The target is an ArpU family phage transcriptional regulator from Brevibacillus.

Target sequence: METWFAFSTAKVNWPATQRRVKKALDLARDFIRMGFHPGIEARTTAGWHSTPSTVTNKFRSSTEDAAVRNATIEQERREYVERILAAVNRLSSRERELIWTRWFDGEDRTDIEAYIMLNMTHSSYYRTRSSAFRKLAGGLGMEVYDEEESPA

Starting minibinder: SLTPDEKAAVLKAEIDKYYGEYKGSDAHLLIEILQILQRSVKRVEETKDPALKERYANKLERSFKGFLVSLAEYKRKNA

In silico complex, binder last:
């Protein structure tokens, strides 16, 4: 009851939501360039699995602690990319092609570069991008509500 | 059946012609697109791997067609 009332008074701030989705796509692109691809799991070598770092927990060097921290960060980045690309894969064909061309085909494209590559007009491109962004926001839980926007 | 280099040369001539026509005008979007296309021509010319060069030449051609769409829109708005 209370949750329903609070939820019914909040309105989605679509300009802020679109900015959040765009930043999320930018970040996924950056991670992919750094080598954090979807489905890339920590590849094990015989040496890595045969060297239990937890055995030396009490006496671990700062180098060992940094290595464990770095492996965790890398896994989190791969999982993030995987979540983003899974949501992109659920878009319509046209929407998916747009997002892929703009963010994920290995080029550092602006929106202008993307829509000339797609042979779209400015208005058709942004209409399709807006549709894709709504679906991505919902699928990734990235809606920004008017009460949630930055305190300033 | 043009080679990637022949395609790039044909498109370069067209792109440079349009750039000369619109540089210094208030057609800022068209000028920006033409500069993008000029960089794409350079990428084709500089690529040594034949398969990658062909891919870039096909992308250049597709992007030039996208320029023509924007050009048609510009001319309609400023007729």
């Amino acid at each position: 009851m209370e949750t329903w009332f609070a939820f019914s008074t909040a309105k989605v701030n679509w300009p802020a939501t679109q900015r959040r989705v765009k930043k999320a796509l930018d970040l996924a692109r950056d991670f992919i360039r750094m080598g954090f691809h979807p489905g890339i799991e920590a590849r094990t070598t015989a040496g890595w699995h045969s060297t239990p770092s937890t055995v030396t927990n009490k006496f671990r060097s700062s180098t060992e602690d940094a290595a464990v921290r770095n492996a965790t960060i890398e896994q989190e980045r791969r999982e993030y990319v995987e979540r983003i690309l899974a949501a992109v894969n659920r878009l319509s064909s046209r929407e998916r092609e747009l997002i892929w061309t703009r963010w994920f085909d290995g080029e550092d494209r602006t929106d202008i570069e993307a829509y000339i590559m797609l042979n779209m007009t400015h208005s058709s491109y942004y209409r399709t991008r807006s549709s894709a962004f709504r679906k991505l926001a919902g699928g990734l839980g990235m809606e920004v509500y008017d009460e949630e926007e930055s305190p300033a | 059946s043009l080679t990637p280099d022949e395609k790039a040369a044909v498109l370069k001539a067209e792109i440079d012609k349009y750039y000369g026509e619109y540089k210094g005008s208030d057609a800022h979007l068209l000028i920006e697109i033409l500069q993008i296309l000029q960089r794409s021509v350079k990428r084709v010319e500089e690529t040594k791997d034949p398969a990658l060069k062909e891919r870039y030449a096909n992308k250049l051609e597709r992007s030039f067609k996208g320029f023509l769409v924007s050009l048609a829109e510009y001319k309609r708005k400023n007729a």

All structures here, and the effects of every replacement, are computed predictions rather than measurements.

## Trial 1: E32->W

E32, on the binder's second helix, rests against the target's I112. Would E32->W leave the modelled binder holding the target any differently from the starting design, our first reference?

Prediction: Yes, more weakly. The variant has no reliable placement on the target, so its contacts are unknown. Tryptophan may be too bulky here, or the glutamate itself may matter. E32 stays.

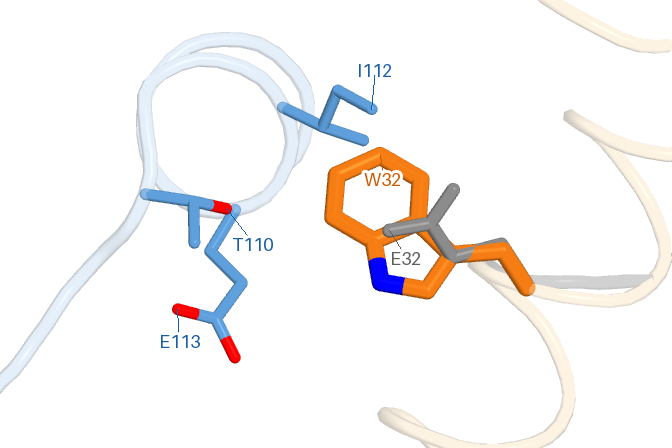
E32->W laid onto the earlier pose near target T110, I112 and E113, with the old side chain gray, the new one orange and target residues blue. Only one of the repeated predictions is pictured each time, with dashes for its possible hydrogen bonds; some don't hold up in repeat predictions, and the text doesn't count them.

## Trial 2: R62->P + V69->M

On the binder's third helix, R62 lies against target M117 and hydrogen-bonds to its backbone, while V69 grazes target N119 and T121. Up, down or flat: predicted binding after R62->P + V69->M?

Prediction: Down. No dependable complex emerges, and the reference stands. Proline disrupts helices and cannot donate arginine's hydrogen bond, making it a plausible culprit, but the methionine could contribute too.

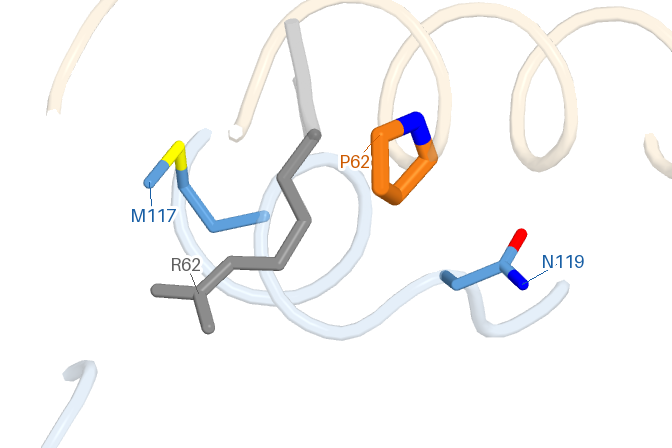
R62->P beside target M117 and N119.

## Trial 3: K59->Q

The binder's K59, on helix 3, touches target M117 and sits near the positively charged target R109. Is K59->Q tolerated without loss of predicted affinity?

Prediction: Yes, and affinity even improves greatly. Glutamine keeps the M117 contact but carries no charge, so the gain probably comes from relieving repulsion with R109. This variant becomes the reference.

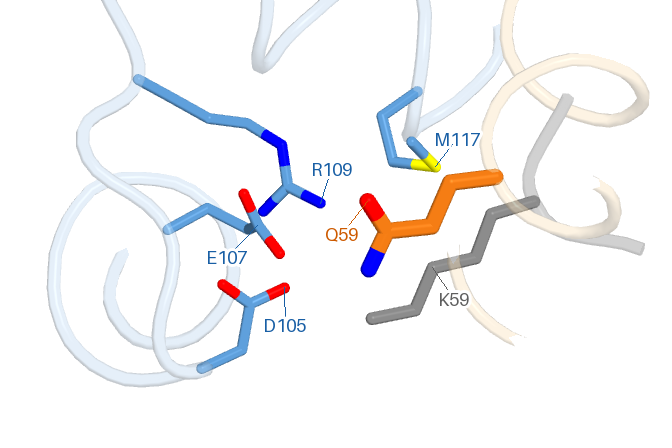
K59->Q among target D105, E107, R109 and M117.

## Trial 4: I36->V

I36, on binder helix 2, nestles against the target's I112 and E113. Would I36->V be expected to tighten or loosen the grip?

Prediction: Loosen it considerably. The binder can no longer be placed with confidence. Valine is just one carbon smaller, which suggests that this packing needs isoleucine's full reach. I36 is kept.

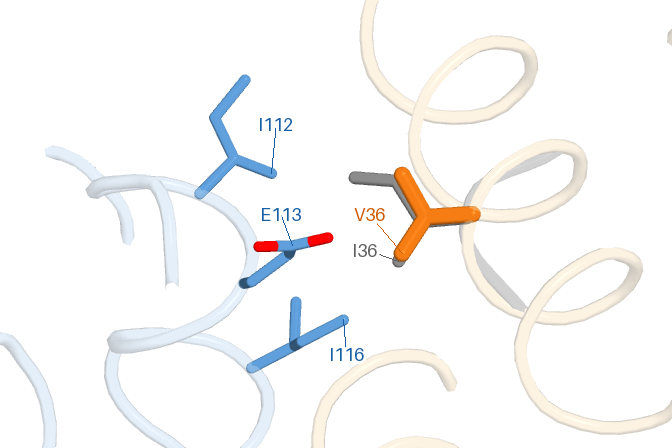
I36->V overlaid on the earlier pose, with target I112, E113 and I116.

## Trial 5: E73->D

The binder's E73, on helix 3, makes no consistent contact with the target. Would E73->D make the modelled design bind any differently from the reference?

Prediction: Yes, more strongly. Aspartate settles against target T121. The charge is unchanged, so the shorter side chain probably fits better beside this target loop. D73 joins Q59 in the reference.

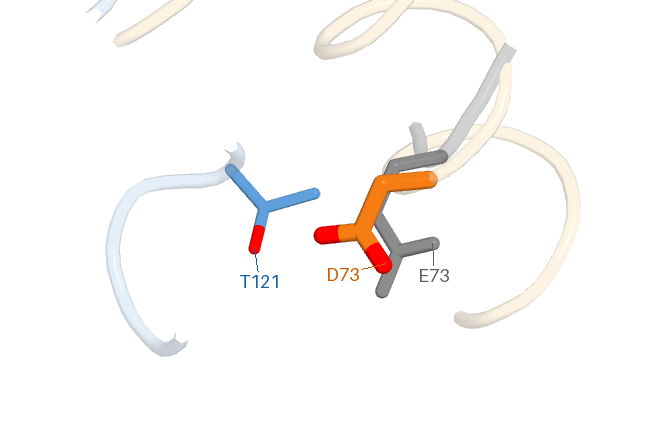
E73->D next to target T121.

## Trial 6: Q59->E + R62->K

Binder residues Q59 and R62 both lean on target M117, and R62 also hydrogen-bonds to its backbone. Does computed binding go up, down or stay flat after Q59->E + R62->K?

Prediction: Flat. E59 forms a salt bridge with target R109 but also approaches the target's acidic D105 and E107, so attraction and repulsion may cancel. Both new residues touch M117, though K62 lacks the hydrogen bond. Neither is carried forward.

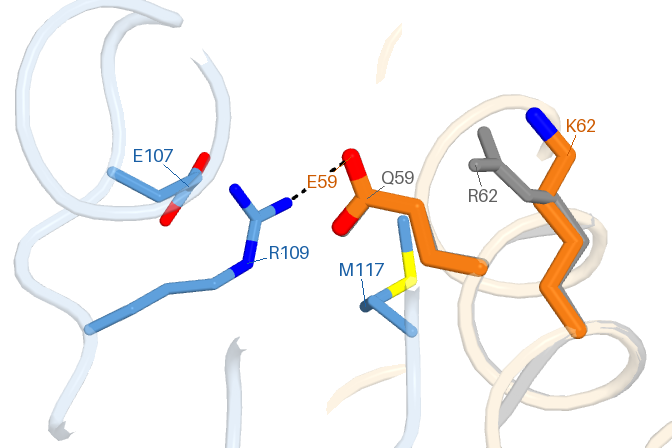
Q59->E + R62->K with target E107, R109 and M117.

## Trial 7: E32->D

Back on helix 2, the binder's E32 lies against target I112. Is E32->D tolerated without loss of computed affinity?

Prediction: No, much affinity is lost. There is no trustworthy pose to inspect, and E32 remains. Since both the shorter aspartate and the larger tryptophan fall behind, the position seems to suit glutamate's length and slim shape, with charge alone insufficient.

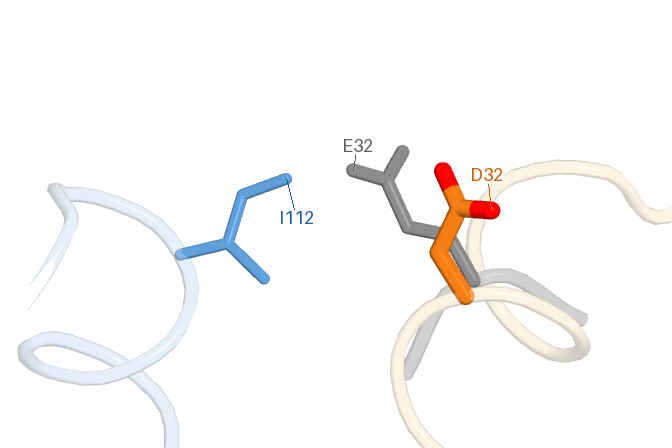
E32->D beside target I112.

## Trial 8: K65->G + S70->N

On binder helix 3, K65 just brushes target N119, and S70 makes glancing contact with target Y115 and M120. Would K65->G + S70->N tighten or loosen the modelled grip?

Prediction: Tighten it. N70 hydrogen-bonds to the backbone of target M120 and H122 and rests on T121 between them, while G65 still only skims N119. An amide suits exposed backbone because it can both donate and accept hydrogen bonds. That makes N70 the likelier contributor, though this trial cannot separate the two. Both enter the reference.

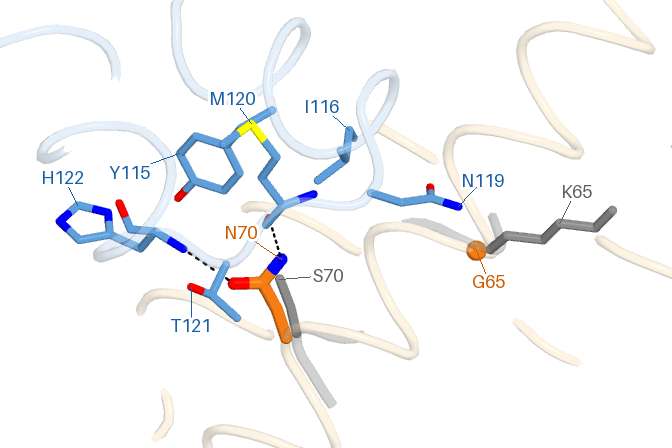
K65->G + S70->N with target Y115, I116 and N119 through H122.

## Trial 9: L29->Q

L29, on binder helix 2, sits against target H122. Would L29->Q change how strongly the design is predicted to bind?

Prediction: No, essentially no change. Glutamine hydrogen-bonds to target Y115 instead, apparently trading a packing contact for a polar one of similar worth. The reference keeps L29.

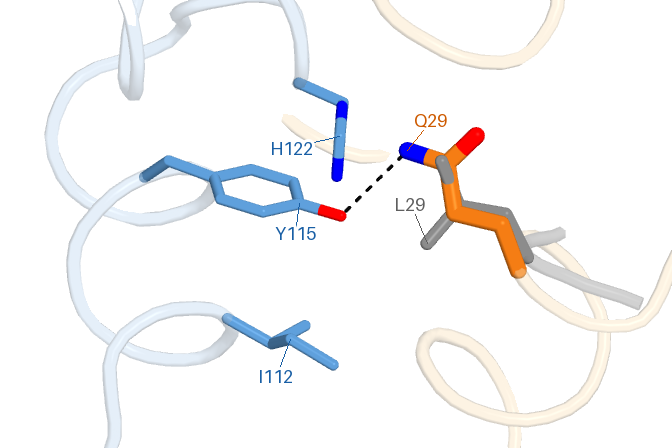
L29->Q near target I112, Y115 and H122.

## Trial 10: N70->T

The binder's N70 hydrogen-bonds to the target backbone at M120 and H122 and touches T121. Up, down or flat: expected binding after N70->T?

Prediction: Down. Threonine only grazes target Y115 and M120, as serine did, and binder L29 loses its contact with target H122. Both small hydroxyl side chains seem too short to make asparagine's backbone bonds. N70 stays.

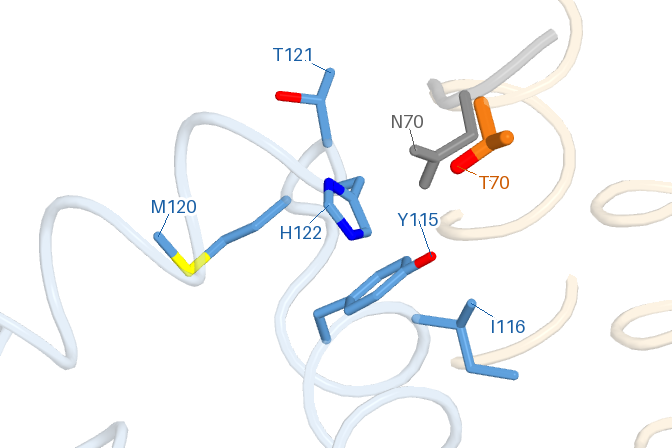
N70->T with target Y115, M120, T121 and H122.

## Trial 11: G66->R

G66, on binder helix 3, hydrogen-bonds through its backbone to target N119. Can the design take G66->R without losing predicted affinity?

Prediction: No, affinity drops sharply. The bound arrangement becomes uncertain. Glycine probably lets the helix approach the target loop closely, leaving little room for arginine. The reference is unchanged.

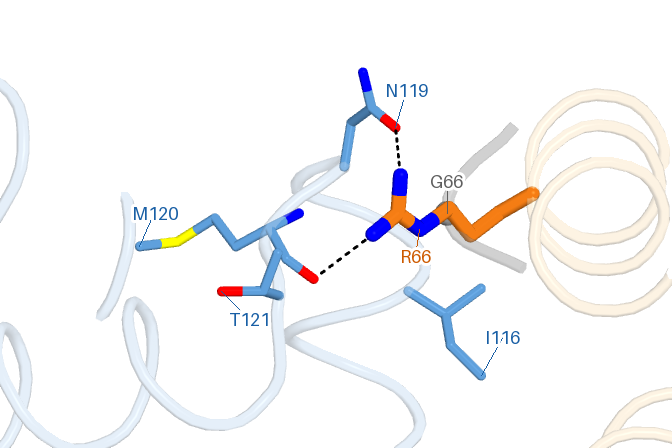
G66->R among target I116, N119, M120 and T121.

## Trial 12: K77->T

Near the end of binder helix 3, K77 scarcely reaches target S123. Would K77->T tighten or loosen the computed grip?

Prediction: Neither, likely. Threonine makes no lasting target contact, and the lysine's faint one apparently adds little. K77 is retained.

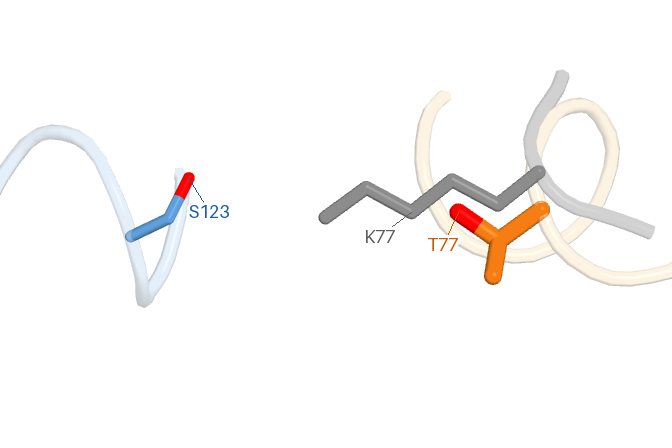
K77->T near target S123.

## Trial 13: I33->Y + D73->V

The binder's I33, on helix 2, presses against target I116, and its D73 meets target T121. Would I33->Y + D73->V leave modelled binding any different from the reference?

Prediction: Yes, far weaker. With no credible pose, the pair is set aside. Tyrosine may crowd a snug hydrophobic contact, and valine may suit the polar T121 less well than aspartate, but their shares of the loss are unknown.

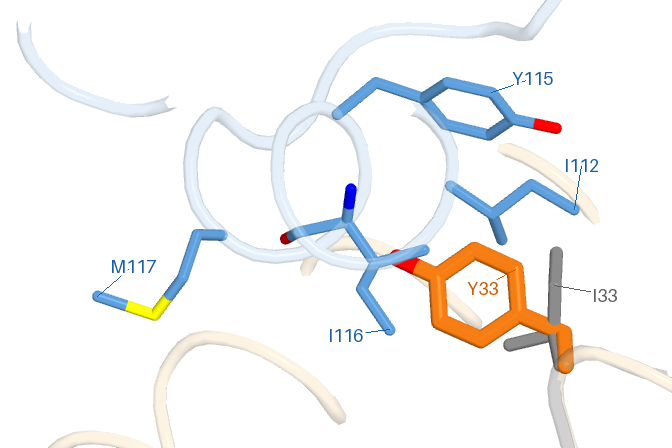
I33->Y superimposed on the earlier pose, with target I112, Y115, I116 and M117.

## Trial 14: Q59->E

In the current reference, binder Q59 touches target M117 and also hydrogen-bonds to target E107. Is predicted binding up, down or flat after Q59->E alone?

Prediction: Flat. Glutamate keeps the M117 contact and pairs with target R109, but gives up the hydrogen bond and sits near the target's negative D105 and E107. Binder R55 also gains a hydrogen bond to the D105 backbone while nearing the positive R109. Gains and penalties seem to balance on this patch of mixed charge, and Q59 stays.

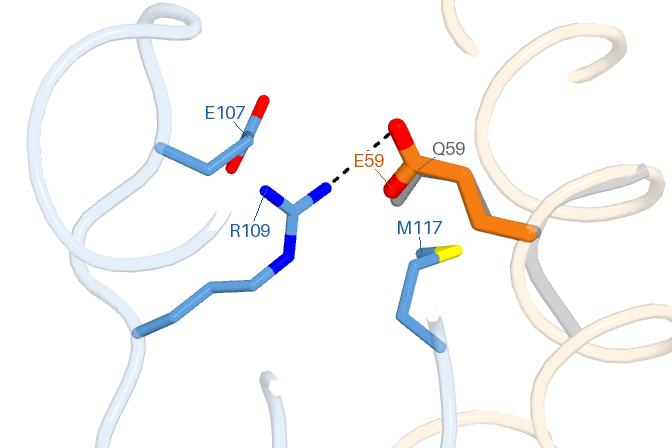
Q59->E beside target E107, R109 and M117.

## Trial 15: N70->M + D73->T

Binder residues N70 and D73 both contact target T121, and N70 hydrogen-bonds to the backbone on either side of it. Is N70->M + D73->T tolerated without loss of expected affinity?

Prediction: No, the loss is large. The variant cannot be positioned reliably and is dropped. Methionine's side chain cannot reproduce the amide's hydrogen bonds, which fits the result for N70->T, though replacing D73 may also hurt.

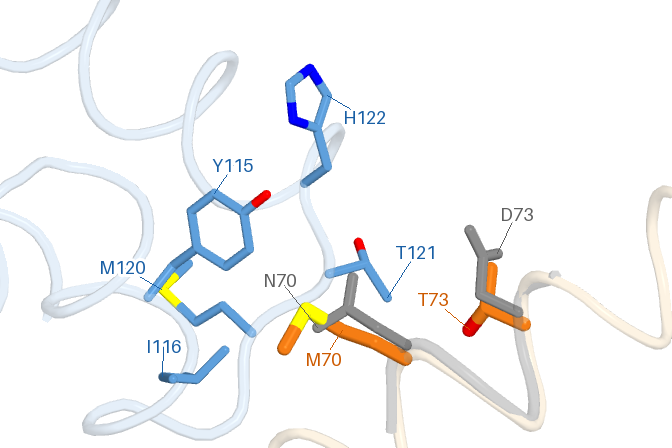
N70->M + D73->T laid onto the earlier pose, with target Y115, M120, T121 and H122.

## Trial 16: L2->M

L2 sits in a loop at the start of the binder, without any stable target contact. Would L2->M tighten or loosen the predicted grip?

Prediction: Probably neither. Methionine does not engage the target either, so a similar hydrophobic residue here presumably changes little. The reference keeps L2.

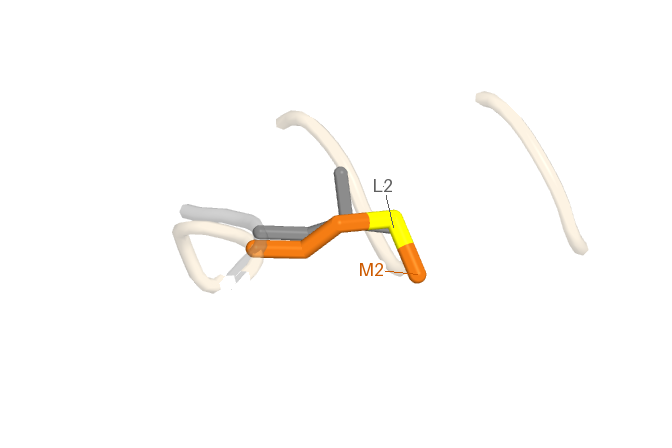
L2->M, with no target residue close enough to draw.

## Trial 17: G66->L

The binder's G66 meets target N119 through a backbone hydrogen bond. Would G66->L make the design bind any differently in the computed complex?

Prediction: Yes, much more weakly. No convincing bound pose appears, and G66 remains. Hydrophobic leucine and charged arginine both fare poorly, which points to a lack of space as the shared problem.

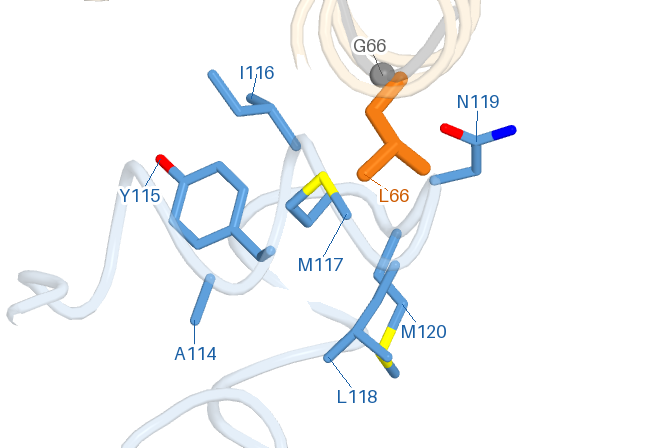
G66->L overlaid on the earlier pose, with target A114 through M120.

## Trial 18: K77->N

The binder's K77 has only marginal contact with target S123. Up, down or flat: modelled binding after K77->N?

Prediction: Flat. Like threonine, asparagine finds no steady partner on the target, suggesting that this position lies at the fringe of the interface. The reference stands.

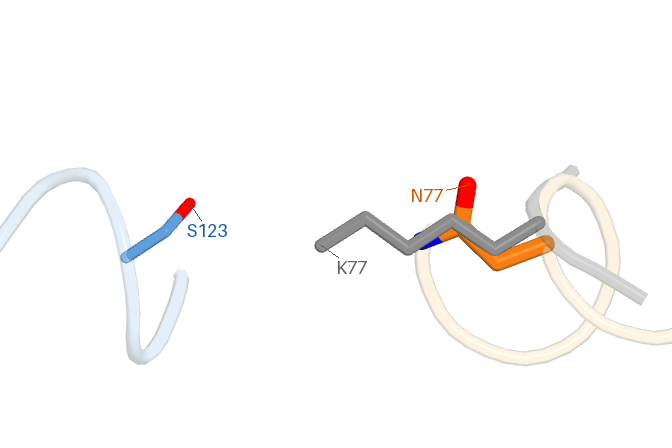
K77->N near target S123.

## What this target wants

The best design overall is the reference from trial 8, carrying K59->Q + K65->G + S70->N + E73->D. It is predicted to bind far better than the start, and its interface is modelled with confidence.

Final sequence: SLTPDEKAAVLKAEIDKYYGEYKGSDAHLLIEILQILQRSVKRVEETKDPALKERYANQLERSFGGFLVNLADYKRKNA

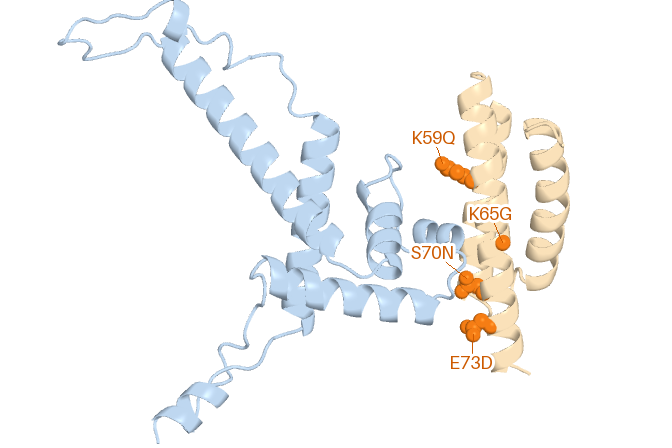
The whole final complex, with the target pale blue, the binder pale orange and side chains that differ from the start as orange spheres.

On binder helix 2, the predictions favor closely fitted packing: E32 against target I112, I33 against target I116, and I36 against target I112 and E113. Shortening E32 or I36 by one carbon is costly, and tryptophan at 32 also falls behind. The case for I33 is less certain because it is replaced only in a pair. Binder R43 adds a salt bridge to target E107, though its importance is untested.

On binder helix 3, Q59 and R62 lie against target M117, and S63 against target I116. The predictions favor glutamine or glutamate over lysine at binder position 59, near target R109. Along the target's N119 to H122 stretch, they favor a binder with glycine at 66 for a close approach, asparagine at 70 for hydrogen bonds to the backbone, and aspartate over glutamate at 73. Binder V69 adds packing against target N119.

Binder positions 2, 29 and 77 accept the replacements tried. For predicted affinity, the main things to avoid are resizing residues 32 and 36, a positive charge at 59, bulk at 66, losing the amide at 70 and, probably, proline within helix 3.